# Reshaping a nanobody against a Burkholderiales surface antigen domain

The target, a surface antigen domain-containing protein from Burkholderiales: MKRFLTIMVLLGGVATSVQAQSNLRFLQNTPISKFKGADTELLTKALNQALDTGEDGTPVTWKNNDTGSSGSITPSKDPEGRSNCRKALVKNRHQKLYNATEAVFCKANDKWKLVSN

The starting binder, a 125-residue nanobody: QVQLVESGGGLVQAGGSLRLACIASGRTSEIYAFAWFRQAPGKEREFVAAIIWDEDSTYYGESVKGRFTISRDNAKNTVYLQMNRLKPEDTAVYFCAATQGGSFYYDDPNSYHFWGQGTQVTVSS

Backbone model:
């Protein structure tokens, strides 16, 4: 269950890649399933900022008052100690609906790729 | 698991104030929302207030907006409900609730996994 919810974040700024599309229906009752394009852009920017330069334990937040969407990404150390990887606690909201998930990202070819959740 | 214990209930005159506390213990590191609900005799459980993450994400039921304030002390794993300008209609058992994950609606009691036993608040005329 939780692994499918975070696969969409794996792709950085591309939430609709071919692999991510087969998992979108699994997210129907999650905030991210209700995000518009502007929400996804804000989420992606905050995720990259948190993973690139964010301090462990300090959330990077985003908010879109037009849609009632918001979230935060809190980076921390990779559980396996890999130097090119970071764990992220991703919290999302759409209106009254909230969720949170943890995922591990590793940097390959200058891009963050989801490797587990 | 998580255990929640409410305190601070009692009898108060209309116009008065009370402060409820909810102390969380056990596996509290993954709690990411707390809420207060209340239930008067013969009525359904009503959403009162919720706090998500930190203090910047607080929500209130329409009947208590402007009078009640929810706050959190993360160091003490404690959530407070400050109740001002109390009315007889606020008479109820007040329950603290918490959730540790998954998707949830902050005002839906079915979204919360852990519940206290409740504390009685009685507001006299």
């Amino acid at each position: 269950m939780k692994r499918f919810l975070t696969i969409m974040v794996l792709l950085g700024g591309v939430a609709t890649s071919v692999q991510a599309q087969s998992n979108l229906r699994f997210l129907q009752n999650t905030p991210i399933s209700k995000f518009k394009g502007a929400d996804t852009e804000l989420l992606t920017k905050a995720l990259n900022q948190a993973l690139d330069t964010g301090e462990d334990g300090t959330p990077v937040t985003w908010k879109n008052n037009d849609t009632g969407s918001s979230g935060s990404i809190t980076p921390s150390k990779d559980p396996e100690g890999r130097s090119n990887c970071r764990k992220a606690l991703v919290k999302n909201r759409h209106q009254k609906l909230y969720n949170a998930t943890e995922a591990v990202f590793c940097k390959a070819n200058d891009k963050w790729k989801l490797v587990s959740n | 698991q998580v255990q929640l214990v409410e305190s601070g209930g009692g009898l108060v005159q209309a116009g008065g104030s009370l402060r409820l506390a909810c102390i969380a213990s056990g596996r509290t590191s993954e709690i990411y929302a707390f809420a207060w609900f209340r239930q008067a005799p013969g009525k359904e459980r009503e959403f009162v207030a919720a706090i998500i993450w930190d203090e910047d994400s607080t929500y209130y039921g329409e009947s208590v907006k402007g009078r009640f304030t929810i706050s959190r002390d993360n160091a003490k794993n404690t959530v407070y409900l400050q109740m001002n300008r109390l009315k007889p209609e606020d008479t109820a058992v007040y329950f603290c609730a918490a959730t540790q994950g998954g998707s949830f609606y902050y005002d839906d009691p079915n979204s919360y996994h852990f519940w206290g036993q409740g504390t009685q608040v009685t507001v006299s005329s």

The site centred on the target's strand from L97 to A100, with loop residues Q95 and K96, neighbouring strand residues K91 and R93, and a patch around N29 and T30. Numbering runs sequentially along each chain, without an antibody scheme. Every structure here, and every gain, loss or tie, was computed rather than measured.

## 1. Y106A

The swap Y106A, in the binder's CDR3 loop, weakened predicted binding. Alanine kept the backbone hydrogen bond to target K96 and still touched target Y98, but no longer rested against K96. New contacts from binder Y59 apparently did not compensate, and the starting design remained our baseline.

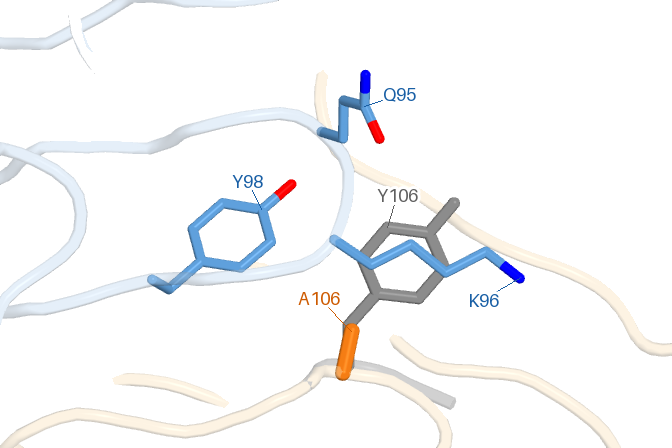
Y106A beside target Q95, K96 and Y98, with the old side chain in gray, the new one in orange and target residues in blue. Throughout, dashed lines are the polar contacts of just the one model drawn; the discussion ignores those that don't recur across predictions.

## 2. I52V

With I52V, in CDR2, predicted affinity was higher, and this became the baseline. Both side chains leaned on target Y98, valine with one carbon fewer, while binder Y32 lost contact with target K91. These contacts did not explain the gain.

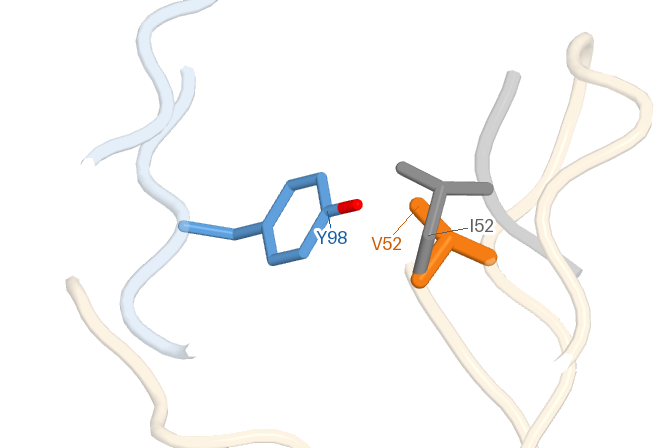
I52V beside target Y98.

## 3. S103N

S103N, in CDR3, ranked worse and was dropped. Like serine, asparagine hydrogen-bonded to target N99 and the N29 backbone, and it added packing against target T30 and L97. Elsewhere, binder Y32 regained target K91, while binder D107 stopped packing against target K96, a possible source of the cost.

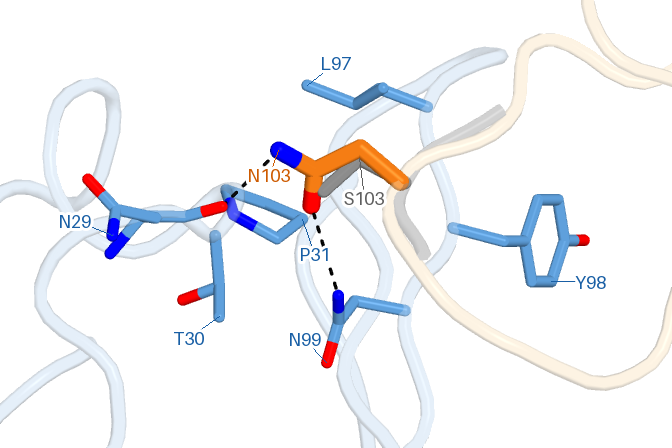
S103N among target N29, T30, L97 and N99.

## 4. Y59Q, G101S, G102S and S103N

Together, Y59Q, G101S, G102S and S103N were predicted to stabilize the complex, and all four entered the baseline. Where glycine had only grazed the target, S102 made a backbone-to-backbone hydrogen bond with target A100, which binder W53 now touched too. Serine is less flexible than glycine and may have steadied CDR3.

Binder Q59 kept the hydrogen bond to target Y98 without tyrosine's packing, S101 made no lasting contact, and N103 kept both hydrogen bonds while settling against target N99. Notice that S103N had lost on its own; no single swap could claim this gain.

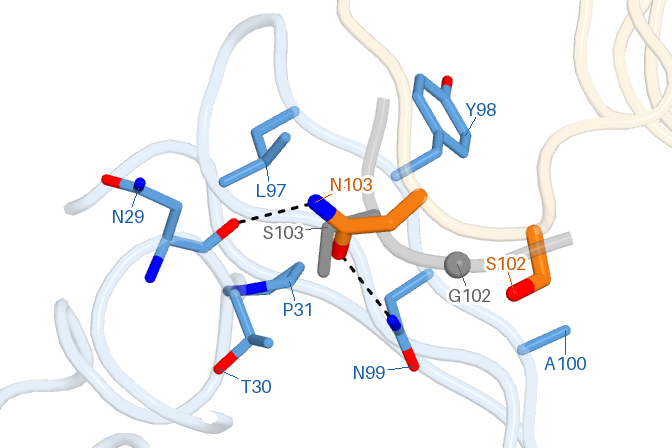
S103N and G102S near target N29, N99 and A100.

## 5. Q59Y, S102N, N103T and F104V

Combining Q59Y, S102N, N103T and F104V lowered predicted affinity, so the baseline stood. Binder N102 added hydrogen bonds to target N99 and A100, but T103 lost the one to target N29. Target Y98 lost both its hydrogen bond from binder position 59 and its packing from position 104, where valine replaced an aromatic ring. Those losses plausibly outweighed the additions.

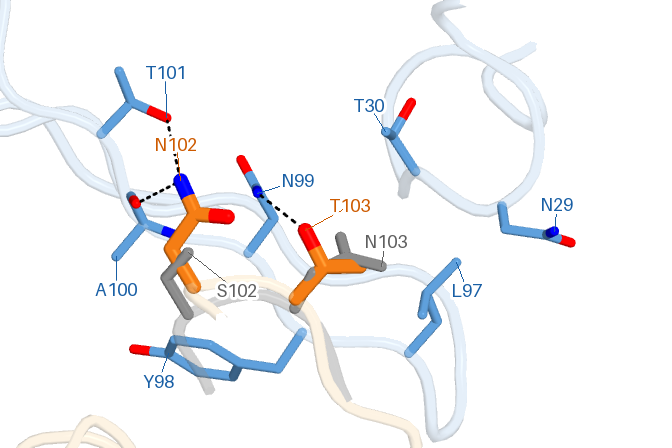
N103T and S102N near target N29, N99 and A100.

## 6. V52I

The reversal V52I left predicted binding essentially unchanged, and valine stayed. Either residue lay against target Y98, and binder N103 picked up a contact with target T30. Valine's earlier advantage seemed to depend on its surroundings.

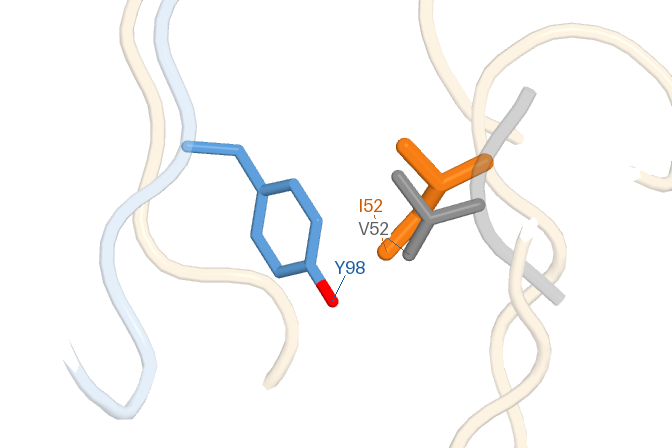
V52I beside target Y98.

## 7. F104M and Y105F

The pair F104M and Y105F ranked far worse and was discarded. In the baseline, F104 held target Y98 through packing and a backbone hydrogen bond, while Y105 lay across target K96 and L97. The variant could not be placed reliably on the target, so we could not tell whether the missing ring or the missing hydroxyl mattered more.

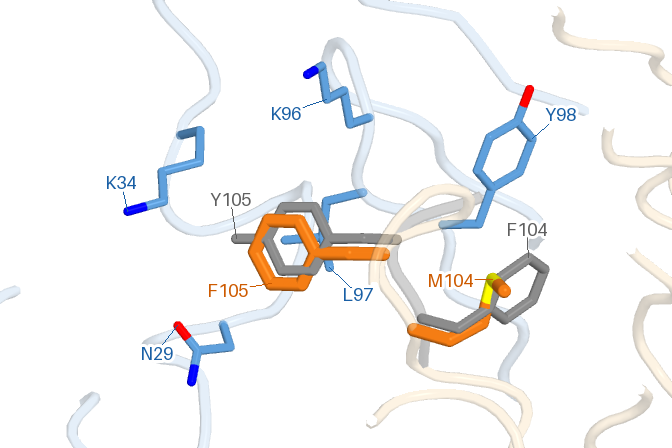
Y105F and F104M with target K96, L97 and Y98.

## 8. Y32K, S102A, N103K and Y105L

With Y32K, S102A, N103K and Y105L, predicted binding was much weaker, and none was kept. Binder A102 and L105 preserved their predecessors' contacts. However, K32 in CDR1 lost touch with target A100, and K103 traded its hold on target N99 for packing against L97. Two added positive charges may also have suited this lysine-rich site poorly.

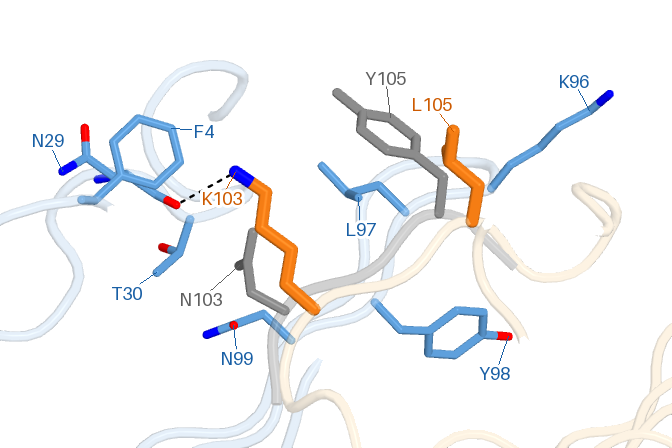
N103K and Y105L near target N29, K96, L97 and N99.

## 9. Y32D, S102G, F104L and Y105K

Y32D, S102G, F104L and Y105K were predicted to destabilize the complex severely, leaving the baseline in place. The new residues at binder positions 102, 104 and 105 kept the same partners, but D32 lost target A100, and binder N103 lost its bond to target N29. A looser loop, stripped of two aromatic rings, may have fitted less snugly.

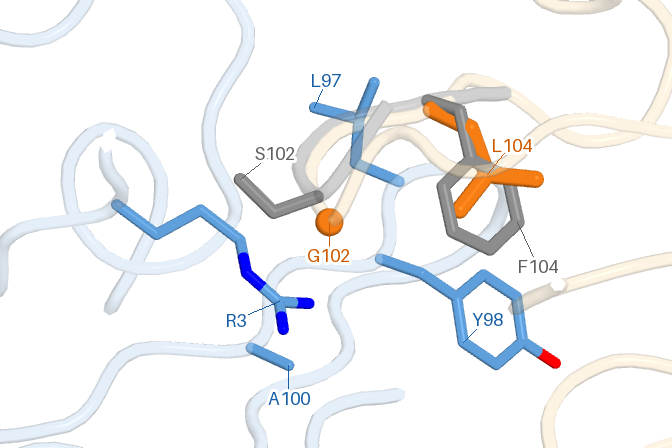
S102G and F104L near target L97, Y98 and A100.

## 10. Y106F

Y106F raised predicted affinity and joined the baseline. Phenylalanine kept the contacts with target K96 and Y98 and also reached target R93, which gained hydrogen bonds from binder S57, Q59 and the T58 backbone. Removing the hydroxyl perhaps let that arginine settle against CDR2, offsetting binder W53's lost packing with target K91, Y98 and A100.

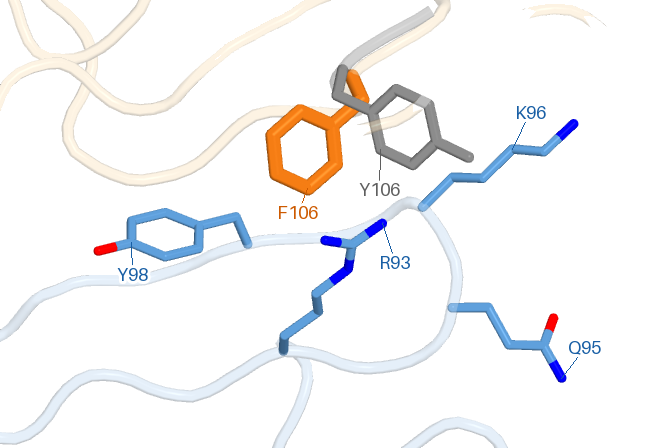
Y106F among target R93, Q95, K96 and Y98.

## 11. N103S

Returning to serine with N103S gave weaker predicted binding, so asparagine remained. Serine still hydrogen-bonded to target N99, but lost the packing there and the bond to the target's N29 backbone. Asparagine's extra reach apparently helped in this remodelled loop, unlike in variant 3, where serine had already reached both partners.

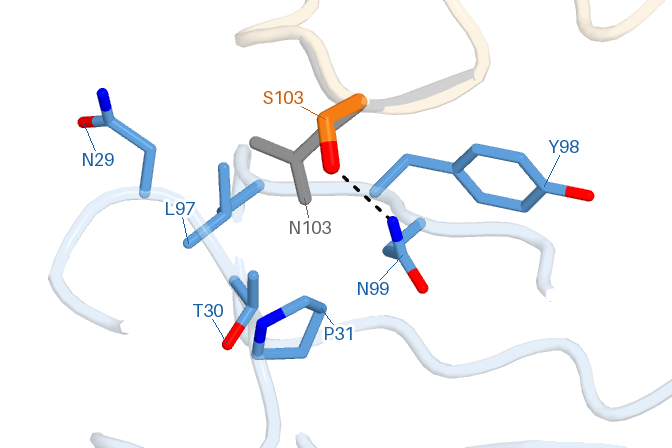
N103S near target N29, T30 and N99.

## 12. V52I and N103R

The variant carrying V52I and N103R ranked worse and was set aside. I52 still touched target Y98, while R103 lay against target L97 with neither of asparagine's hydrogen bonds. CDR2 lost its bonds to target R93, though it regained contacts with target K91 and Y98. Since V52I had been neutral earlier, arginine was the likelier cause.

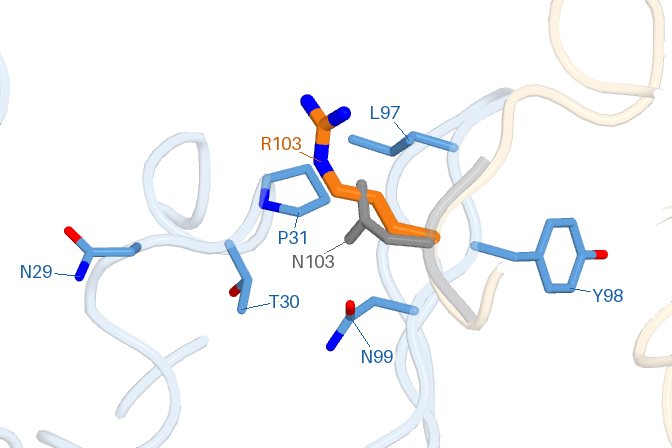
N103R near target N29, L97 and N99.

## 13. Y32Q and F106A

Y32Q with F106A strengthened predicted binding, giving a new baseline. Q32 only brushed target A100, where tyrosine had packed. A106 gave up the ring's packing against target R93 and K96, but kept the backbone bond to K96 and contact with Y98.

Binder W53 now lay against target K91, Y98 and N99, although binder E55 lost a salt bridge to K91, and binder S57 and T58 released R93. Alanine at 106 had hurt in variant 1, so this gain may have reflected repacking in a different background, with neither swap isolated.

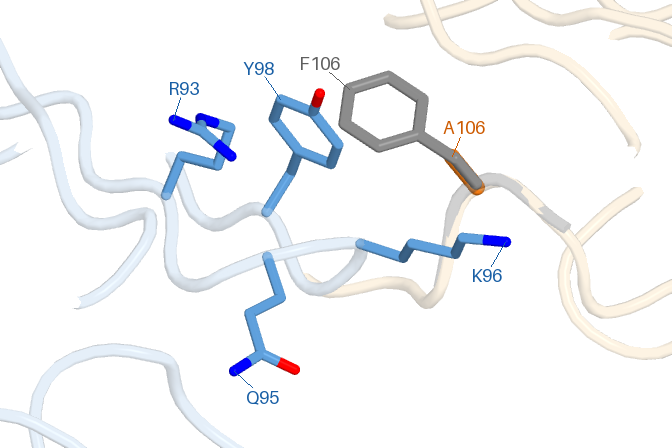
F106A among target R93, Q95, K96 and Y98.

## 14. D107E

After D107E, predicted affinity was far lower, and aspartate was retained. Both acids packed against target K96 and formed a salt bridge with it, so the contacts offered no explanation. Glutamate's extra methylene may have strained the fit.

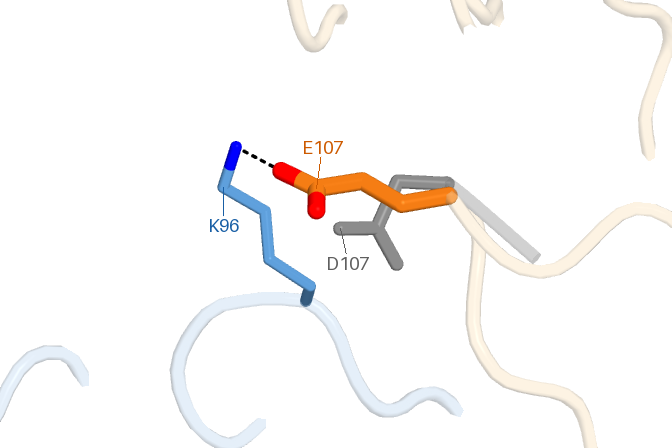
D107E beside target K96.

## 15. Q59Y and S102G

Q59Y and S102G made predicted binding much weaker, and neither was adopted. Tyrosine matched glutamine's contacts with target Q95, K96 and Y98. Glycine kept the backbone bond to target A100 but lost the one to N99. Binder W53 also slipped off target N99 and A100, and binder N103 off target T30. A more flexible CDR3 could account for this, though the bulkier tyrosine may have contributed.

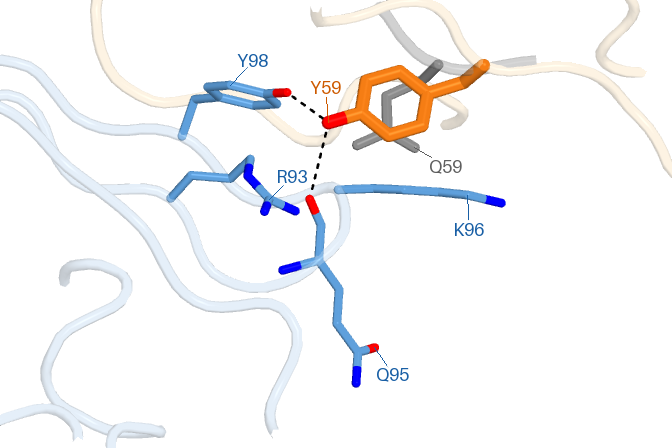
Q59Y among target R93, Q95, K96 and Y98.

## What this target wanted

The best design was variant 13, which carried Y32Q, I52V, Y59Q, G101S, G102S, S103N and Y106A, and ranked far better than the start, with a confidently modelled interface.

Its sequence: QVQLVESGGGLVQAGGSLRLACIASGRTSEIQAFAWFRQAPGKEREFVAAIVWDEDSTQYGESVKGRFTISRDNAKNTVYLQMNRLKPEDTAVYFCAATQSSNFYADDPNSYHFWGQGTQVTVSS

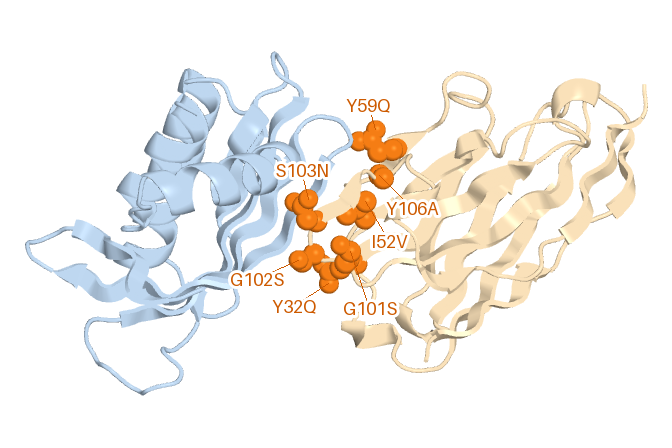
The final complex, with the target in pale blue, the binder in pale orange and side chains that differ from the start as orange spheres.

The predictions favored a CDR3 whose backbone paired with the target, binder positions 102, 104 and 106 meeting target A100, Y98 and K96. Along that loop, they favored serine at 102 together with asparagine at 103, whose amide suited bridging target N29 and N99. They also favored aromatic F104 and Y105, though these were only changed in combinations, and a short acid, D107, against target K96. Position 106 could hold phenylalanine or alanine, depending on context.

In CDR2, hydrophobic V52, aromatic W53 and polar Q59 gathered around target Y98, the hub of the site. The changes to avoid, by these predictions, were lengthening the acid at 107 and combinations that put long, positive side chains at 103, removed the ring at 104 or returned glycine to 102.